# A nanobody interface with a putative ADA regulatory protein

The target is a putative ADA regulatory protein from Lactobacillales.

Target sequence: MSNHVWVTEIDYVLNQHYAENITLDELAARVHGSKSHLRHVYKAQTGITPQQKLVTIRLSHAEHQLTNSSHSVAQIGRAVGIPNTAYFIKLFKKHYGVSPLQYRLAN

Starting nanobody, numbered sequentially rather than by an antibody scheme: DVQLVESGGGLVQPGGSLRLSCAYSGSISNLFIMDWYRQAPGKERELVAGIFIGSTPGADSTNYADSVKGRFTISRDSAKNTVYLQMNSLKPEDTAVYYCNADLVEDDEEYNYWGQGTQVTVSS

Here is the predicted structure of the unmutated complex.
Amino acid sequence: MSNHVWVTEIDYVLNQHYAENITLDELAARVHGSKSHLRHVYKAQTGITPQQKLVTIRLSHAEHQLTNSSHSVAQIGRAVGIPNTAYFIKLFKKHYGVSPLQYRLAN
Amino acid sequence: DVQLVESGGGLVQPGGSLRLSCAYSGSISNLFIMDWYRQAPGKERELVAGIFIGSTPGADSTNYADSVKGRFTISRDSAKNTVYLQMNSLKPEDTAVYYCNADLVEDDEEYNYWGQGTQVTVSS
Repeated sequence: MSNHVWVTEIDYVLNQHYAENITLDELAARVHGSKSHLRHVYKAQTGITPQQKLVTIRLSHAEHQLTNSSHSVAQIGRAVGIPNTAYFIKLFKKHYGVSPLQYRLAN
Repeated sequence: DVQLVESGGGLVQPGGSLRLSCAYSGSISNLFIMDWYRQAPGKERELVAGIFIGSTPGADSTNYADSVKGRFTISRDSAKNTVYLQMNSLKPEDTAVYYCNADLVEDDEEYNYWGQGTQVTVSS
């Protein structure tokens, strides 16, 4: 399996299962590879780890729910797979420049 | 555990430049937030610059304290697991110990890791 195909397969799994507790072991099993090789190949091709990509995907879905639902910040964090609400707020603010609540109020 | 090793501090004249480095290693799979802080004598430690490590390189989200905007640039080299702080147009008030900080969550607990600090002195 080529390195490009591995990244595509990992991205597919991350996008389909972003709200679940995805382990590196589970990702490795799905592409029939080792954790070490998967981490190395993915980072070499994309510049980030699979876990870093997963968090970015989760934050993107959180952003969508903030503008398209009335769910609380805590409910959204849990729904996208970041159940520690304080850390969710911190990650969201680091990525988007404003807190989840500020984001909702401006949109 | 995450290990952070800072380097690049020193003595520089006003208007000069320095580049600080923070090499990170260890259990870094869940590392998304890295910051530079500084602490001048008799003052509280303050945030200088931060970077979100969850985007493609070159698209990282960054933030800066107002006092350093336009003069300092935070960046990273993910191949080397290193975050940089490029400090230009240095002023005496930039004199401080600069600390690298990493913030992450494992098993629903938040952990903050700090480097040892590197001294930056801006003096004529």

All structures and binding outcomes here are computed predictions, and none comes from an experiment.

## CDR2 position 52 and the CDR3 loop

Step 1 makes the substitutions N30I and F52Y in the starting nanobody, and the pair is predicted to destabilize the complex greatly. Binder F52, in CDR2, rests against target L59, K94 and H95, while binder N30, in CDR1, only grazes target Q51 and Y87. Tyrosine adds a hydroxyl that may be costly to bury, and isoleucine removes a polar group near a target glutamine. The variant cannot be placed reliably on the target, so both explanations are inferences from the old contacts. The starting design remains the running best.

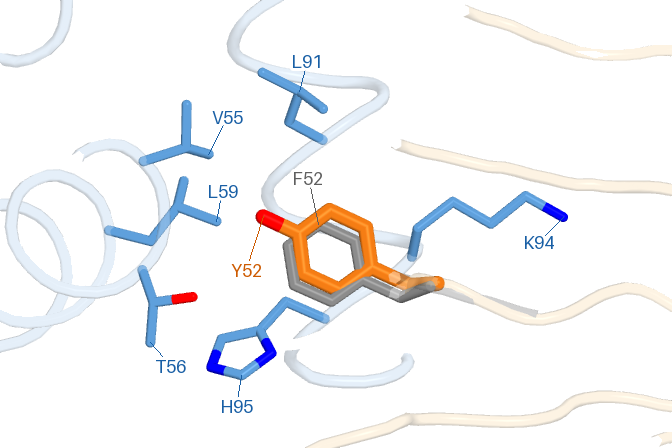
Binder F52Y is overlaid on the earlier pose near target L59, K94 and H95, with the old side chain gray, the new one orange and target residues blue. In every panel, a dashed line is a polar contact in that particular model; the text counts only contacts that most of the models share.

Step 2 pairs F52V with V105E and is predicted to destabilize the complex strongly. Valine keeps binder position 52 hydrophobic, but is probably too short to cover the surface that the ring covers. In CDR3, binder V105 lies against target Y87, so glutamate puts a charge where there was a nonpolar contact. No dependable pose emerges to show which matters more, and neither substitution is kept.

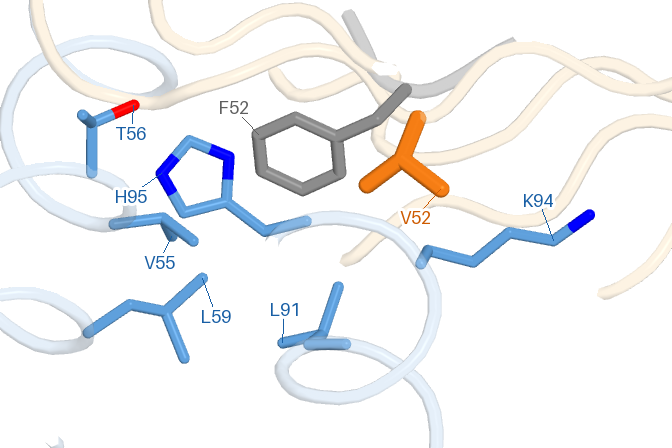
Binder F52V is set on the earlier pose among target V55, L59, K94 and H95.

Step 3 tries D103Y and D108T, both in CDR3, and the prediction is a large destabilization. Binder D103 forms a salt bridge with target K90 and a backbone hydrogen bond to target Y87. Tyrosine is neutral and much bulkier, so it cannot supply the same charge pair. Binder D108 has a backbone hydrogen bond to target N84, which threonine could in principle retain. That makes position 103 the likelier cause, although the variant's placement is uncertain. Both are dropped.

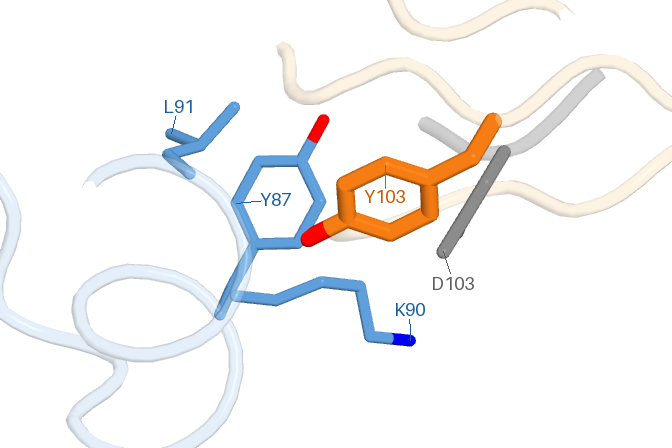
Binder D103Y is superimposed on the earlier pose beside target Y87, K90 and L91.

In step 4, F52V and D103Q together are predicted to destabilize the complex severely. Glutamine can form hydrogen bonds, but lacks the negative charge that complements target K90, and valine offers less surface to target L59, K94 and H95. Two separate parts of the interface plausibly weaken at once, and the model finds no convincing arrangement. The running best is unchanged.

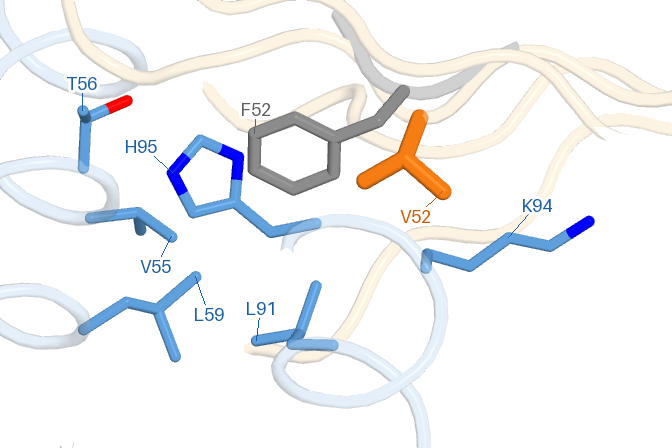
Binder F52V appears on the earlier pose with target L59, L91, K94 and H95.

## CDR1 and the surface from target Q52 to K94

Step 5 introduces L31I and F32M in CDR1, a combination predicted to stabilize the complex greatly. Binder position 31 makes a backbone hydrogen bond to target Q52 with either side chain. Binder F32 contacts target Q51, Q52, V55 and L91, and M32 keeps all of these except Q51. Flexible methionine may settle against the valine and leucine more comfortably than a rigid ring does. The contacts alone do not explain so large a gain, and the credit cannot be divided. Both substitutions enter the running best.

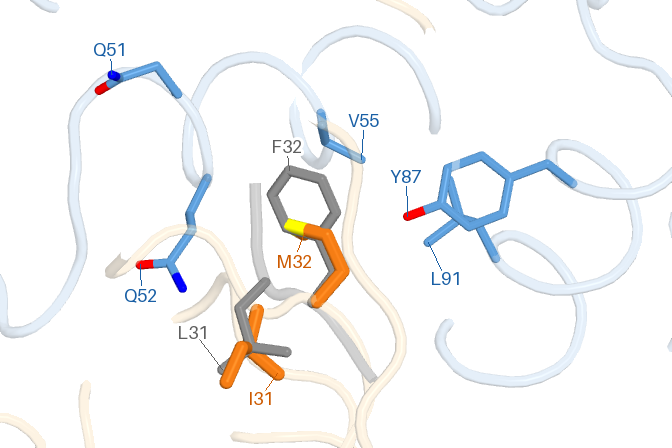
Binder F32M and L31I are shown with target Q51, Q52, V55, Y87 and L91.

Step 6 applies M32T and D103L to this new design and is predicted to destabilize the complex sharply. Threonine is shorter and more polar than methionine, and probably fits poorly against target V55 and L91. Leucine has roughly the branched shape of aspartate, but cannot form its salt bridge with target K90. There is no trustworthy pose in which to check either idea, and binder M32 and D103 stay.

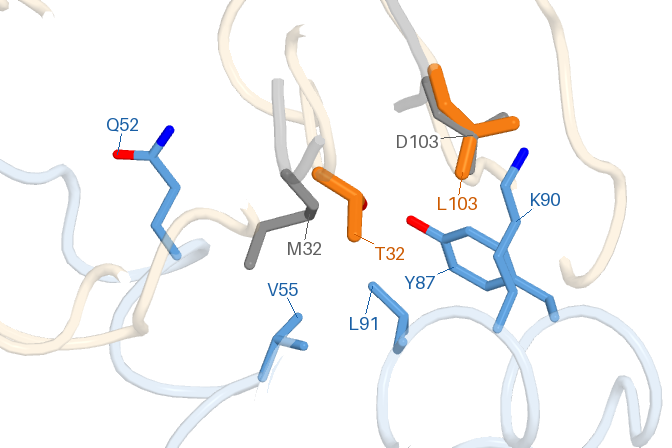
Binder M32T and D103L are laid on the earlier pose near target Q52, V55, K90 and L91.

## CDR2 and the contacts with target K90 and K94

Step 7 changes CDR2 with F52I and P57W, and a large destabilization is predicted. Isoleucine is hydrophobic but lacks the flat face that binder F52 presents to target L59, K94 and H95. Binder P57 sits against target G47, where tryptophan would add considerable bulk while releasing proline's restraint on the loop. Either could be responsible, since the new contacts cannot be established. The pair is discarded.

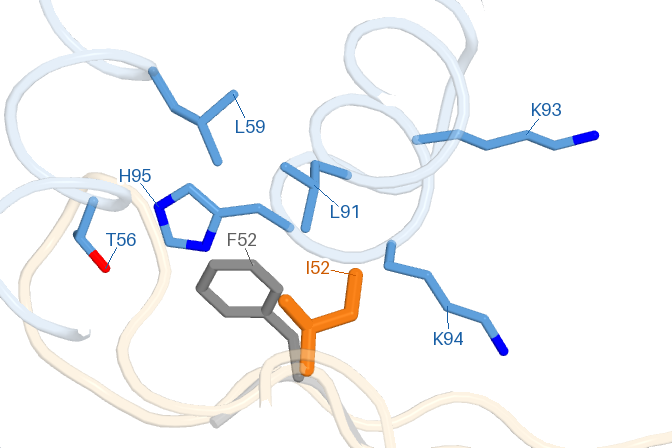
Binder F52I is placed on the earlier pose alongside target L59, L91, K94 and H95.

Step 8 combines N30D and D35G, which are predicted to destabilize the complex heavily. In the running best, binder N30 now hydrogen-bonds to target T49 and leans on target Q51, while binder D35 forms a salt bridge with target K94. Aspartate preserves the shape at position 30 but loses the amide's ability to donate a hydrogen bond. Glycine removes the acid at position 35 altogether. These are plausible costs in a variant with no well-defined pose, and neither substitution is carried forward.

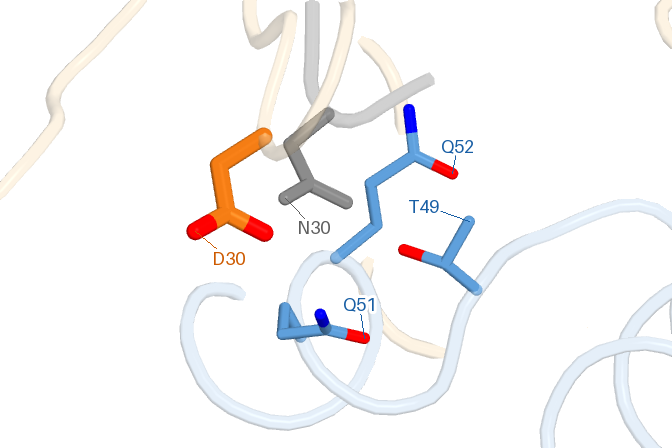
Binder N30D is overlaid on the earlier pose next to target T49, Q51 and Q52.

With D35R and F52Y, step 9 is predicted to destabilize the complex by a wide margin. Both original binder residues meet target K94, one through charge and the other through packing. Arginine would bring a positive charge toward that lysine, and tyrosine would add a hydroxyl nearby. Repulsion is a reasonable guess, though the modelled arrangement is too uncertain to confirm it. The running best holds.

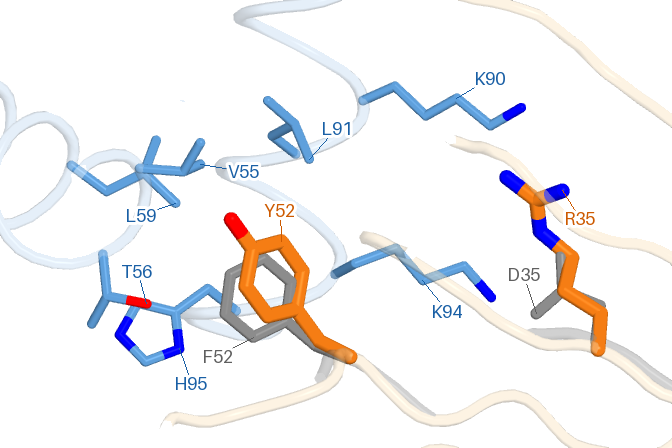
Binder F52Y and D35R are set on the earlier pose around target L59, K90, K94 and H95.

Step 10 makes G50A and D103N, and the complex is predicted to be greatly destabilized. Binder G50, in CDR2, just brushes target K94, and alanine adds only a methyl group. Asparagine nearly matches aspartate in size but gives up the charge that pairs with target K90. The loss of a reliable pose after such small changes suggests that this charge matters, that space at position 50 is tight, or both. Neither is retained.

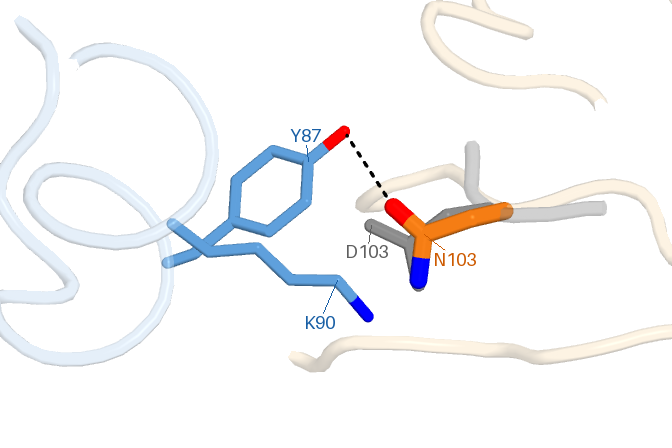
Binder D103N is shown beside target Y87 and K90.

Step 11 tests F52W with D103E and is predicted to destabilize the complex strongly. Each substitution keeps its chemical class but increases the size. Tryptophan may be too large for the site by target L59 and H95, and glutamate's extra methylene may misplace the carboxylate relative to target K90. With no credible pose, the cause stays open, but simply keeping an aromatic and an acid is not enough. The design from step 5 remains the running best.

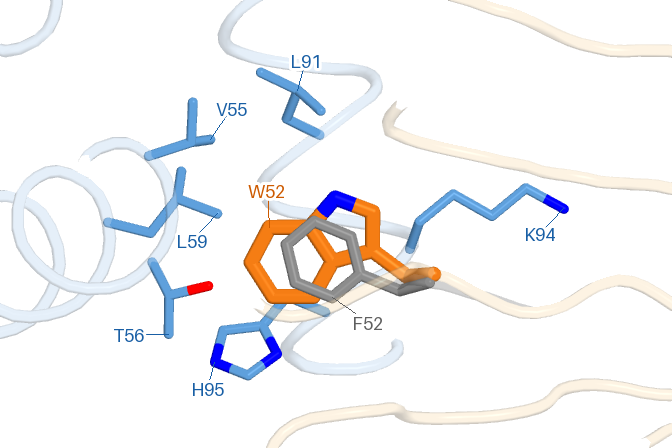
Binder F52W is superimposed on the earlier pose among target V55, L59, K94 and H95.

## CDR1 position 29 and target R39

Step 12 brings in S29F and G54P, which are predicted to destabilize the complex. Binder F29 keeps serine's backbone hydrogen bond to target Q52 and adds packing against target R39. In CDR2, binder P54 touches target Q52 but loses the backbone hydrogen bond that glycine makes to target T56. Proline has no amide hydrogen and restricts the backbone, either of which could account for that loss. The binder's framework also loses hydrogen bonds, from R76 to target G47 and from S78 and N81 to target K43. These losses appear to outweigh the new packing, and the pair is set aside.

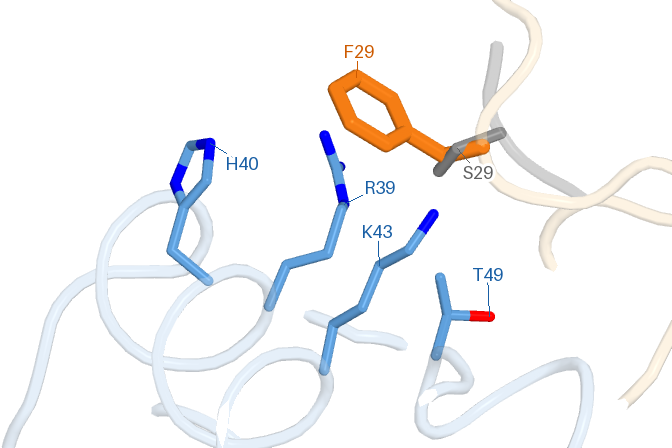
Binder S29F is shown with target R39, H40, K43 and T49.

Step 13 makes S29D and L104V, and this pair is predicted to stabilize the complex. In place of serine's backbone hydrogen bond to target Q52, binder D29 makes one to target T49, lies against target R39 and T49, and forms a salt bridge with the arginine. In CDR3, binder L104 only skims target Y87, and V104 has no persistent contact with the target. The new charge pair is the more visible explanation, although valine could contribute by shaping its loop. Both substitutions join the running best.

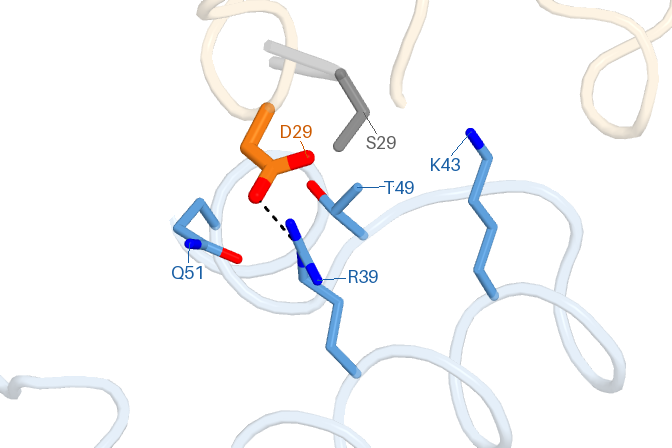
Binder S29D is shown near target R39, K43, T49 and Q51.

## Along CDR2 and CDR3

In step 14, F52P and G54E are predicted to destabilize the complex greatly. The nanobody adopts a different pose, in which its P52 scarcely reaches target K90 and its E54 makes a backbone hydrogen bond to the same lysine. Gone are the ring's packing against target L59, K94 and H95 and glycine's hydrogen bond to target T56. The shift suggests that this stretch of CDR2 helps set the binder's orientation. Neither substitution is kept.

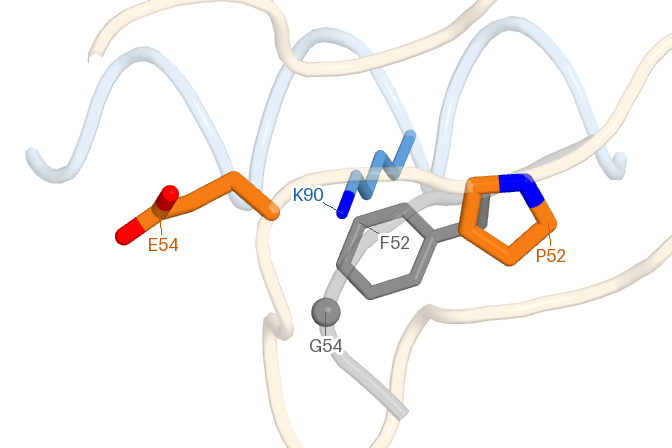
Binder F52P and G54E are shown by target K90, with the old binder laid onto the new pose.

Step 15 pairs G50T with E109K, and the prediction is a destabilized complex. Binder T50 packs against target K94 and hydrogen-bonds to it, where glycine hardly makes contact. However, binder N63 loses its own hydrogen bond to that lysine, binder S61 loses its packing against target H95, and binder R76 loses its hydrogen bond to target G47. A local gain thus seems to come at the framework's expense. Binder position 109 stays at the fringe of target N84, though reversing its charge could act at longer range. The running best stands.

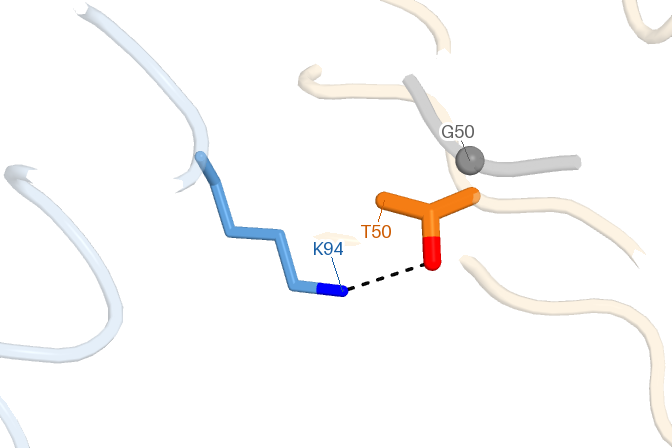
Binder G50T is shown with target K94.

Step 16 introduces I53Q and V105L and is predicted to stabilize the complex. Binder I53 makes only glancing contact with target Q52, whereas Q53 packs against it, perhaps because a longer, polar side chain suits this glutamine. Binder L105 continues valine's contact with target Y87 and offers the ring a larger nonpolar surface. Elsewhere, binder N30 gains packing against target Q51, binder F52 reaches target V55, and binder S61 adds a hydrogen bond to target H95. Hydrogen bonds from binder R76 to target G47 and from binder D108 to target N84 disappear. The benefit may therefore be spread across the interface, and both substitutions are carried forward.

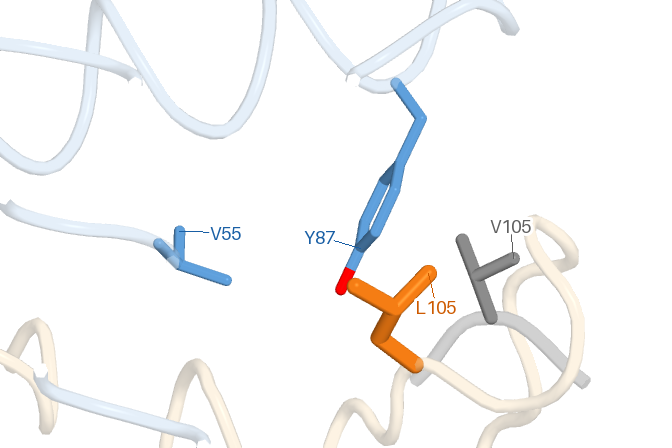
Binder V105L is shown with target V55 and Y87.

Step 17 combines G54Y and D103E, with a large predicted destabilization. Binder D103 now packs against and hydrogen-bonds to target Y87 as well as pairing with target K90, a geometry that a longer acid may not reproduce. Tyrosine at binder position 54 may crowd the loop where its backbone bonds to target T56. The variant has no reliable placement, and the running best is unchanged.

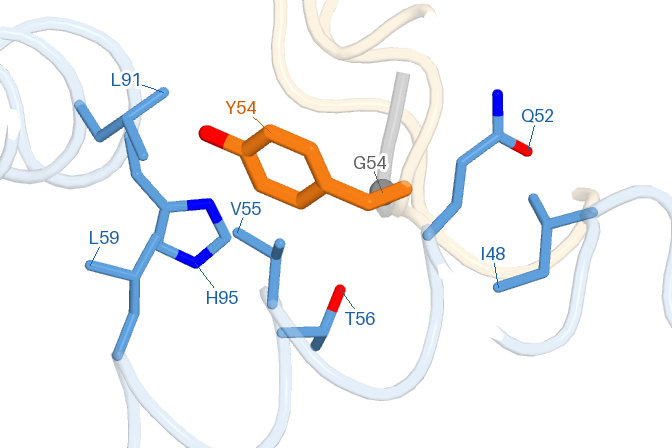
Binder G54Y is shown among target I48, Q52, V55, T56 and L59.

## The whole interface

The best design overall comes from step 16. It carries S29D, L31I, F32M, I53Q, L104V and V105L, which together are predicted to stabilize the complex greatly relative to the start, and its interface is modelled with confidence.

Final sequence: DVQLVESGGGLVQPGGSLRLSCAYSGSIDNIMIMDWYRQAPGKERELVAGIFQGSTPGADSTNYADSVKGRFTISRDSAKNTVYLQMNSLKPEDTAVYYCNADVLEDDEEYNYWGQGTQVTVSS

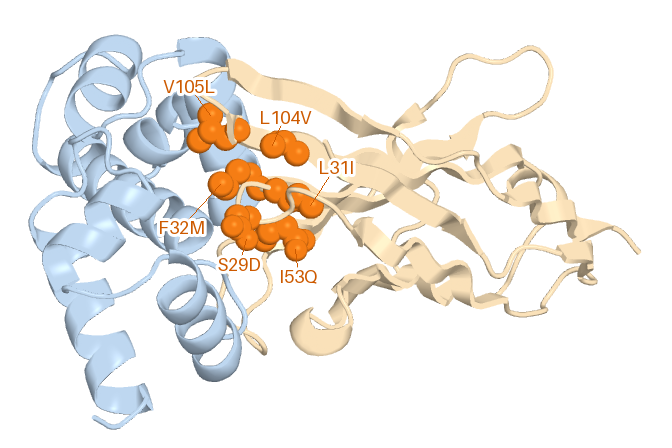
The whole final complex is shown with the target pale blue, the binder pale orange and the side chains that differ from the start as orange spheres.

The predictions favor a nonpolar center flanked by acids. Because substitutions always come in pairs, the preference at any single position is an inference. At the center, binder M32, I33 and F52 together cover target V55, L59, L91 and their neighbors. Methionine is favored at position 32, alongside I31, and phenylalanine at position 52. Binder L105 supplies an aliphatic contact with target Y87, and binder Q53 a polar neighbor for target Q52.

Around this center, the target's positive charges call for well-placed acids: binder D29 for target R39, binder D35 for target K94, and binder D103 and E110 for target K90. Glycine at binder position 54 keeps a backbone hydrogen bond to target T56, and the binder's framework adds hydrogen bonds through S61, N63, S78 and N81.

In the binder, the predictions argue against replacing F52 or D103 even with close chemical relatives, removing or reversing the charge of D35, and adding side chains at G50 or G54. They also disfavor designs that gain a local contact while giving up several framework contacts elsewhere.